Scientist: The starting design is a 75-residue minibinder against a eukaryotic heat shock protein 70, possibly just one domain of it.

Target: MSDHGEGPVIGIDLGMTYSCVAVWQHDHIVIIVNDQGMRTTPSYVAFTHIERLVGDAAKNQAARNPANSISDAKRLIGRRFSDPLVQSDINLWPFKIIEGPGDKPMIIVDYKGEEKHFSAEETSSMVLRMMREIAEAYLGTTVKNAVVTVPAYFNDSQRSEDGARAWDRP

Starting binder: MSEEELKELLKKALPDVSDDVIEQFVKIISAMGKRLGYNFTEVLKVYKGEDEWSLYFLVSSKDGVGVAEPKIKKL

Modelled complex:
């Protein structure tokens, strides 16, 4: 039995605020609900004295843990810390960003009483892993392949975000 | 760009992947555009990494012309 490169392919809309996962099944796209029965999952990662939280759990405690609740971090991917747009963005965020090696922006959190440094890529990977797990739970098998997307960019007037999620039906 | 054109591009990029999985990639990418209200018009660039292919598409919509970057990932 060979399943290398075989099996279900999932589509993950790894959004700035919410993420969604779907699978092609029976000639249509099926949107997979998370363990809370929701078709979207907050793109949040949070760190506490006890544990790391992702998704709904992370968002639900973000107001009382703002410095260690990470959202919107995808804006940092591929950027330098010294980038004027990064410097503007970090002024708006309650979590701390510092310069890492190679002028890479690094997110600083308190996790289980210790200072931890994460790249934006690492935090996005935590959300991606949760979306994979949601799909694997639904499908009852491991998932080896995905299409991962973000909303398309158009000219400046094109940044209407609420109705443009790939897998969320209006 | 047609689904058949996308299929052939993906077969070239992922030669060890079955036609069934390639077809699923095609269907998911196409469904994505439909739900977001844009059309993929041409491939601008393909970046091939170790576990990931980035496809840069020129897209069109009622709001104009733009760029989308779906990524095919080996998980």
């Amino acid at each position: 039995m060979s399943d290398h490169g075989e099996g279900p392919v999932i589509g993950i809309d790894l959004g700035m605020t919410y993420s969604c996962v779907a699978v092609w099944q029976h000639d249509h796209i099926v949107i997979i609900v998370n363990d809370q029965g929701m078709r979207t999952t907050p793109s949040y990662v949070a760190f506490t004295h006890i544990e790391r939280l992702v998704g709904d759990a992370a968002k639900n405690q973000a107001a009382r843990n703002p410095a260690n609740s990470i959202s919107d971090a995808k804006r940092l991917i591929g950027r330098r810390f010294s980038d004027p747009l990064v410097q503007s963005d970090i002024n708006l965020w309650p979590f701390k960003i510092i310069e890492g090696p190679g002028d890479k922006p690094m997110i600083i959190v308190d996790y289980k009483g210790e200072e931890k440094h994460f790249s934006a890529e690492e935090t996005s990977s935590m959300v991606l892993r949760m979306m994979r797990e949601i799909a694997e739970a639904y499908l009852g098998t491991t998932v080896k392949n995905a299409v991962v997307t973000v909303p398309a960019y158009f000219n400046d007037s094109q940044r209407s975000e609420d109705g443009a999620r790939a897998w969320d039906r209006p | 760009m047609s689904e058949e054109e996308l299929k052939e591009l993906l077969k070239k990029a992922l030669p060890d992947v079955s036609d069934d999985v390639i077809e699923q990639f095609v269907k998911i990418i196409s469904a994505m555009g439909k739900r977001l209200g844009y059309n993929f018009t041409e491939v601008l660039k393909v970046y091939k990494g170790e576990d990931e292919w980035s496809l840069y598409f020129l897209v069109s919509s009622k709001d104009g012309v733009g760029v989308a970057e779906p990524k095919i990932k080996k998980l």

How does it sit?

Colleague: Nothing here is measured in a lab; both the structures and the effects come from computer predictions. The binder's second helix lays F25, I28, I29 and M32 across a largely nonpolar target surface that includes V9, I10, V147 and W167. Its third strand and tail make backbone hydrogen bonds with target Y153, V148, A146 and K144. This design is our first reference, and mutations carry forward only when a variant outranks the reference and replaces it.

Scientist: What does V17->G/Y38->W/S60->A/L75->A do in the first round?

Colleague: Binder V17 grazes target G5, Y38 rests on A152 and F154, and S60 has no steady partner. Binder L75 lies against target R132, K144 and A146. The variant ranks far worse. It cannot be placed reliably, so neither the cause nor the responsible mutation is clear.

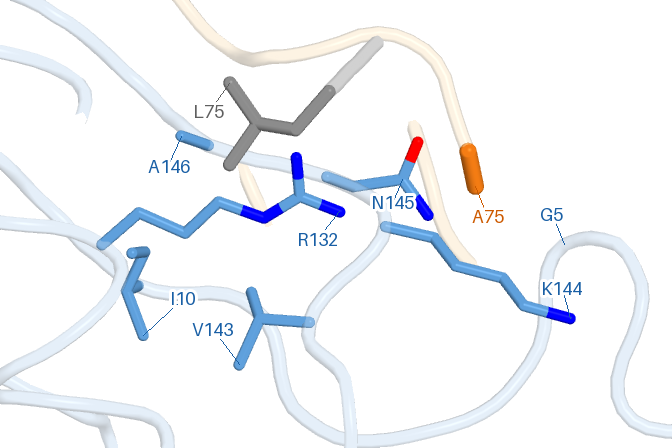
L75->A, overlaid on the earlier pose near target R132, K144 and A146, with the old side chain gray, the new one orange and target residues blue. Here and below, any dashes link polar atoms that lie close in one sampled model; only those that persist from model to model count as bonds in the text.

Scientist: And Q24->E/F25->L/R35->P?

Colleague: Binder Q24 hydrogen-bonds to the target backbone at G7 and V9, F25 touches V9, N145 and V147, and R35 meets A166 and W167. This set is computed to be strongly unfavorable, with no dependable pose. Proline may disrupt the helix, but its effect cannot be separated from the others.

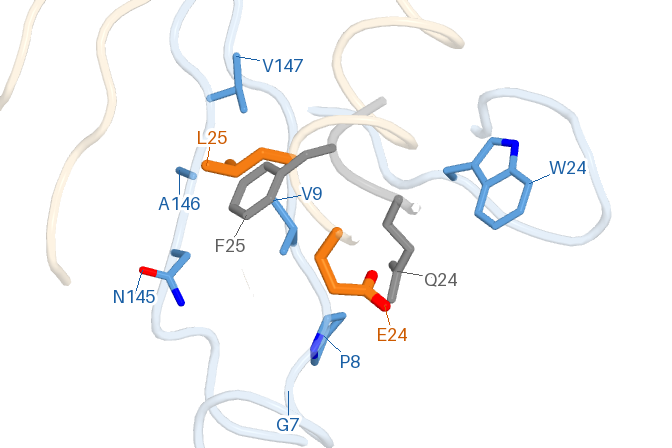
F25->L and Q24->E near target G7, V9, N145 and V147.

Scientist: What about K73->L?

Colleague: Binder K73 contacts target L128 and V148, with a backbone bond to A146. Leucine ranks better and joins the reference. It keeps those contacts, while binder I72 gains one with target V147. An uncharged side chain probably suits these nonpolar neighbors better.

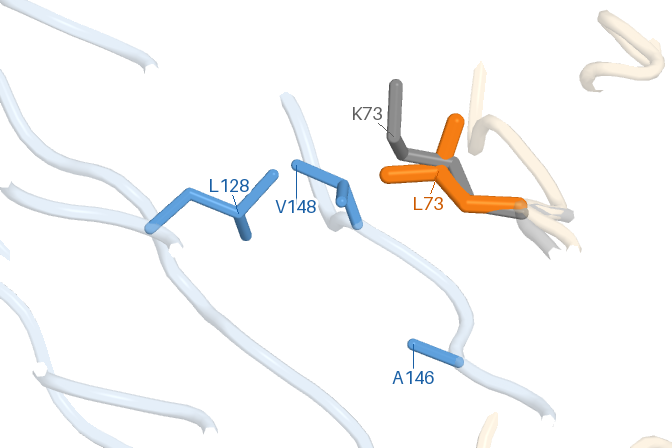
K73->L beside target L128, A146 and V148.

Scientist: How does K45->E/D63->R/A68->W/P70->V fare?

Colleague: Binder K45 and D63 have no steady target contact, A68 touches target A152, and P70 skims V147, V148 and V150. The combination is predicted to stabilize the complex and is kept. Binder R63 reaches target F154 and Q158 and forms a salt bridge with E161. W68 covers target T149 and A152 and hydrogen-bonds to the V150 backbone, while binder V70 also meets T149. Added packing and charge pairing may both help, though no single mutation can take the credit.

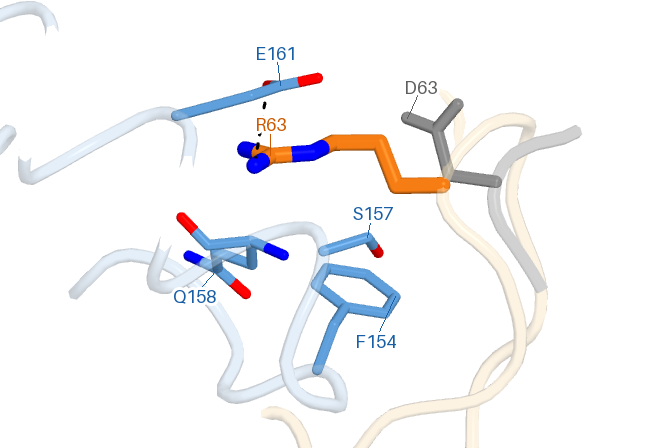
D63->R, with the old binder overlaid on the new pose, near target F154, Q158 and E161.

Scientist: What happens with S18->P?

Colleague: This binder loop serine hydrogen-bonds to target E6. Proline comes out behind in the prediction. It touches target H4 instead, and binder Q24 loses its bond to target G7. Removing the hydroxyl or stiffening the loop could be the cost.

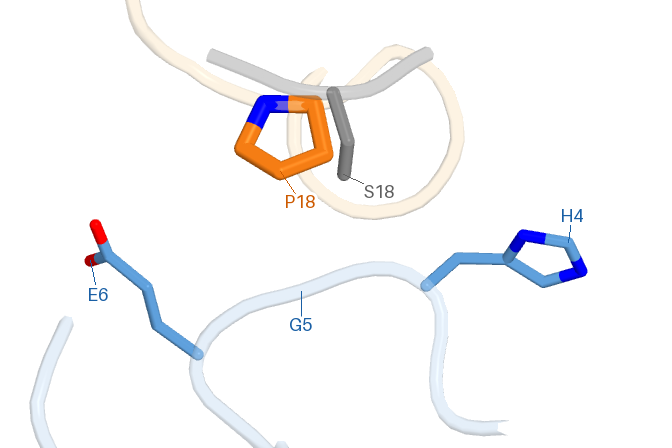
S18->P near target H4, G5 and E6.

Scientist: And I28->R?

Colleague: Binder I28 nestles among target V9, I10, W24 and V147. Arginine is expected to reduce affinity sharply. No trustworthy pose emerges, probably because this hydrophobic patch cannot accommodate a long, charged side chain.

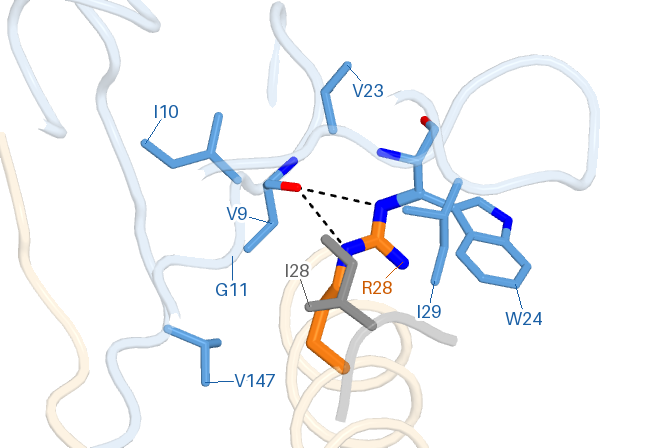
I28->R among target V9, I10, W24 and V147.

Scientist: What does Y47->L do?

Colleague: Y47, in the binder's first strand, makes no lasting target contact. The ranking is essentially unchanged, so tyrosine stays. Leucine also lacks a partner, which may explain the tie, although binder Q24 loses its bond to target G7.

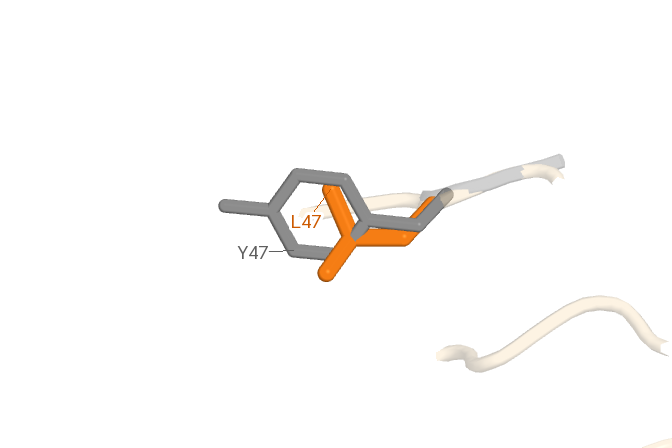
Y47->L, with no target residue close enough to draw.

Scientist: How about W68->T?

Colleague: Binder W68 lies over target T149 and A152 and bonds to the V150 backbone. Threonine ranks worse. The bond and the A152 contact survive, but T149 is out of reach, suggesting that size matters.

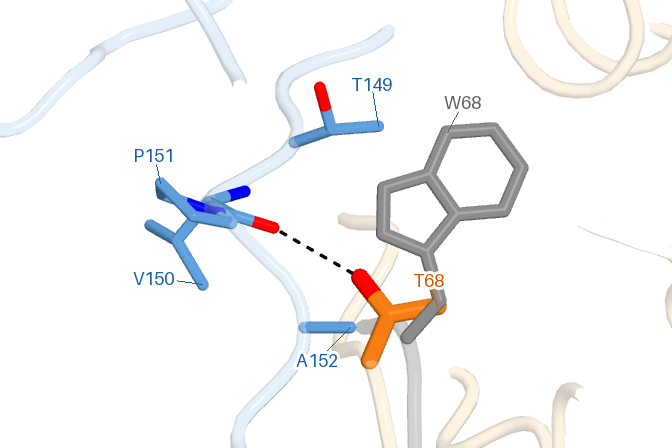
W68->T near target T149, V150 and A152.

Scientist: And W68->Y, starting from those same tryptophan contacts?

Colleague: Tyrosine is computed to be unfavorable. It touches target T149 and A152 but lacks the V150 bond. Each replacement preserves only part of what tryptophan does, so both coverage and hydrogen bonding seem to count.

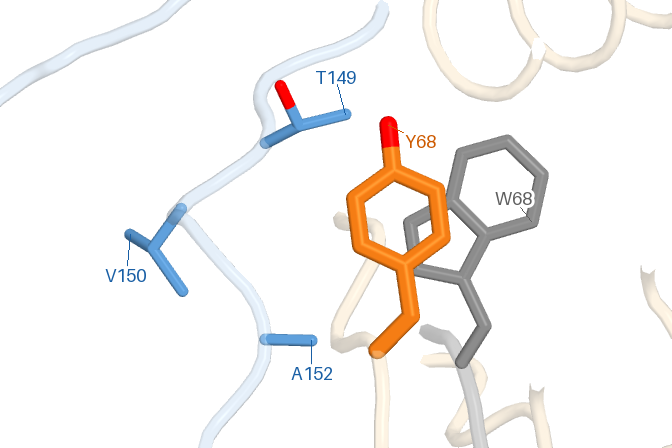
W68->Y near target T149, V150 and A152.

Scientist: What does the round with L73->E show?

Colleague: In the reference, binder L73 touches target V148 and shares a backbone bond with A146. Glutamate comes out far behind in the prediction. Both interactions persist, though binder Q24 loses its bond to target G7, so contacts alone hardly explain the drop. A charge is probably costly in this nonpolar spot, especially without lysine's longer hydrocarbon stem.

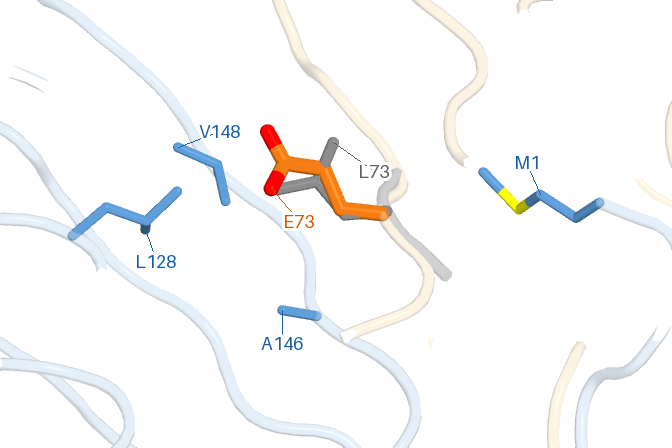
L73->E beside target L128, A146 and V148.

Scientist: And D20->S/S30->L/K74->R?

Colleague: Binder D20 sits near the similarly negative target E6, S30 has no steady partner, and K74 brushes target D3, K144 and N145. This variant ranks better and becomes the reference. R74 hydrogen-bonds to target N145, S20 only grazes E6, and L30 stays off the interface. Relieved repulsion and the new bond are plausible contributors, but neither is isolated.

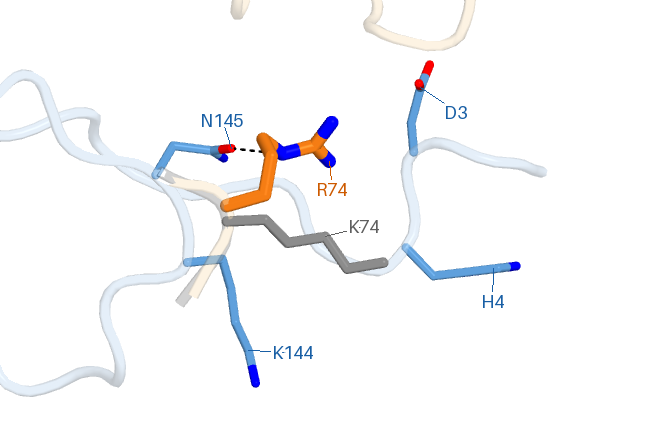
K74->R near target D3, K144 and N145.

Scientist: What about E69->A?

Colleague: Binder E69 only skims target V148, T149 and V150. Alanine is computed to be neutral and is not kept. It is just as loosely engaged, so this side chain seems to matter little, although binder M32 picks up a contact with target W167.

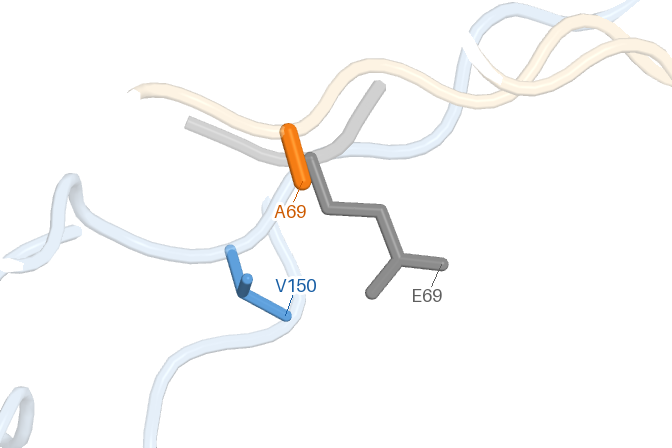
E69->A near target V150.

Scientist: And R63->Q?

Colleague: In the current reference, binder R63 rests on target F154 without a salt bridge. The prediction puts the two level, and arginine stays. Glutamine also reaches F154, suggesting that this contact needs no positive charge.

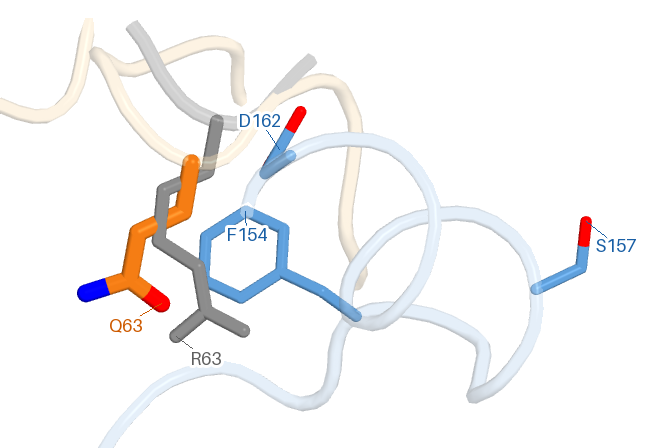
R63->Q near target F154, S157 and D162.

Scientist: How does M32->F fare?

Colleague: Binder M32 contacts target G11, I12, D13 and T149. Phenylalanine is expected to enhance affinity and enters the reference. It gives up T149 but adds target A22, I29 and W167, while binder R35 and L36 also gain contact with W167. The broad ring probably fills this mostly nonpolar area more fully.

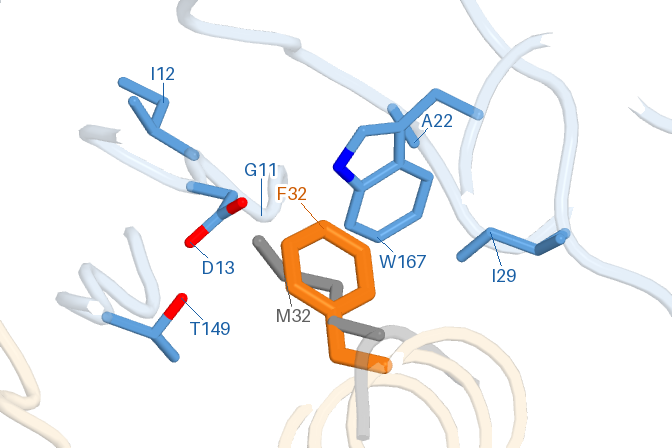
M32->F among target G11, I12, D13, A22, I29 and W167.

Scientist: What about I29->R on the binder?

Colleague: That isoleucine leans on target V147. Arginine is predicted to destabilize the complex severely. It still touches V147 and hydrogen-bonds to target T149, and new backbone bonds form along the binder strand. However, binder F25 loses target V9 and N145, and I28 loses V147. Fitting arginine in appears to disturb the helix's packing by more than the extra bonds repay.

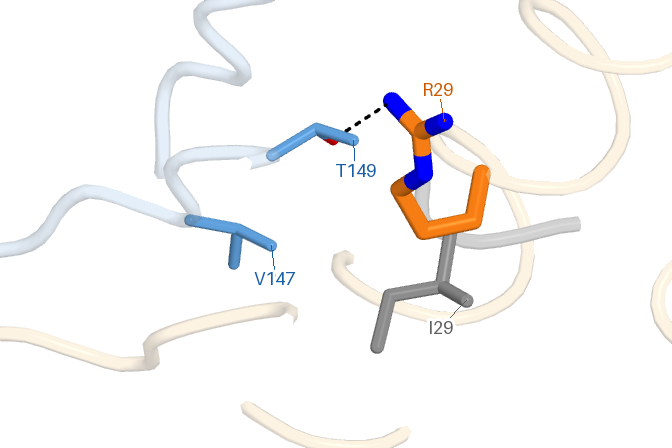
Binder I29->R beside target V147 and T149.

Scientist: And V59->F/R63->G/L75->M?

Colleague: Binder V59 grazes target A152, R63 touches F154 and now forms a salt bridge with D156, and L75 meets R132 and K144. The set ranks worse. F59 contacts target A152 and F154 and M75 adds V143, but G63 has no salt bridge and little contact. Binder Y38 also loses its bond to target A152, and S61 its contact with F154. A loosened loop may be responsible, though the mutations cannot be separated.

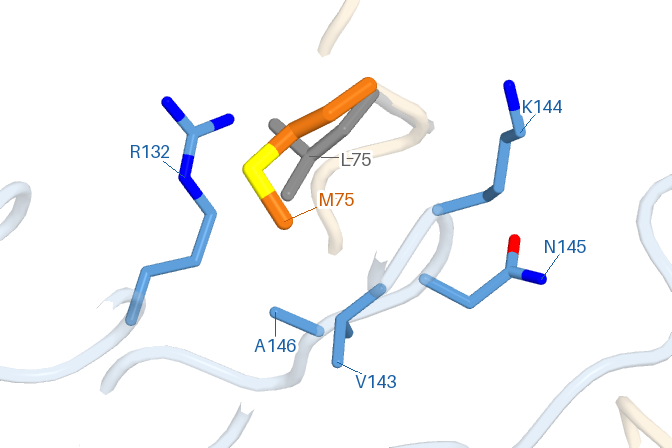
L75->M near target R132, V143 and K144.

Scientist: What does K27->R do?

Colleague: Binder K27 lies against target W24. Arginine ranks about the same, so lysine remains. The contact persists, probably because either long side chain can rest along the ring.

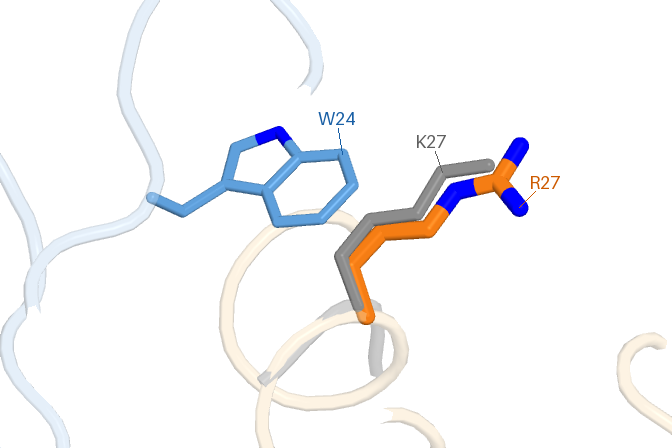
K27->R beside target W24.

Scientist: Which design is best overall?

Colleague: The one carrying D20->S/S30->L/M32->F/K45->E/D63->R/A68->W/P70->V/K73->L/K74->R. It ranks far better than the start, with a confidently predicted interface.

Its sequence is: MSEEELKELLKKALPDVSDSVIEQFVKIILAFGKRLGYNFTEVLEVYKGEDEWSLYFLVSSKRGVGVWEVKILRL

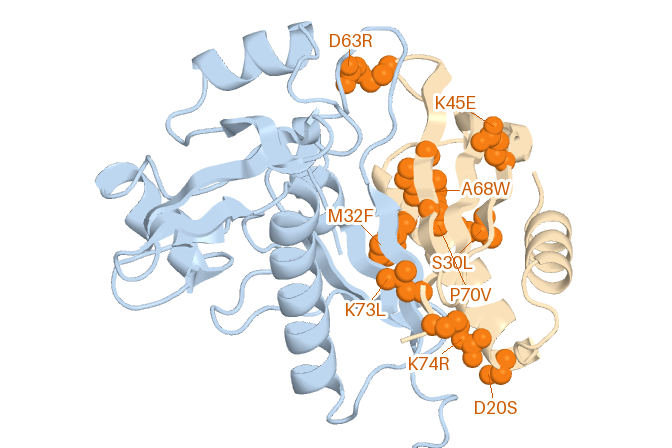
The final complex, with the target pale blue, the binder pale orange and side chains that differ from the start as orange spheres.

Scientist: So what does this target want from a binder?

Colleague: The predictions favor a hydrophobic helix face next to a strand that pairs with the target's backbone. On the binder helix, that means F25, I28 and I29 around target V9 and V147, with phenylalanine at 32 reaching toward target W167. On the strand, they favor tryptophan at 68 for both bulk and hydrogen bonding, and nonpolar leucine at 73. Arginine or glutamine at binder 63 suits target F154, while S20, V70 and R74 have support only in combinations. The predictions disfavor arginine at binder 28 or 29, a charge at 73, threonine or tyrosine at 68, and proline at 18.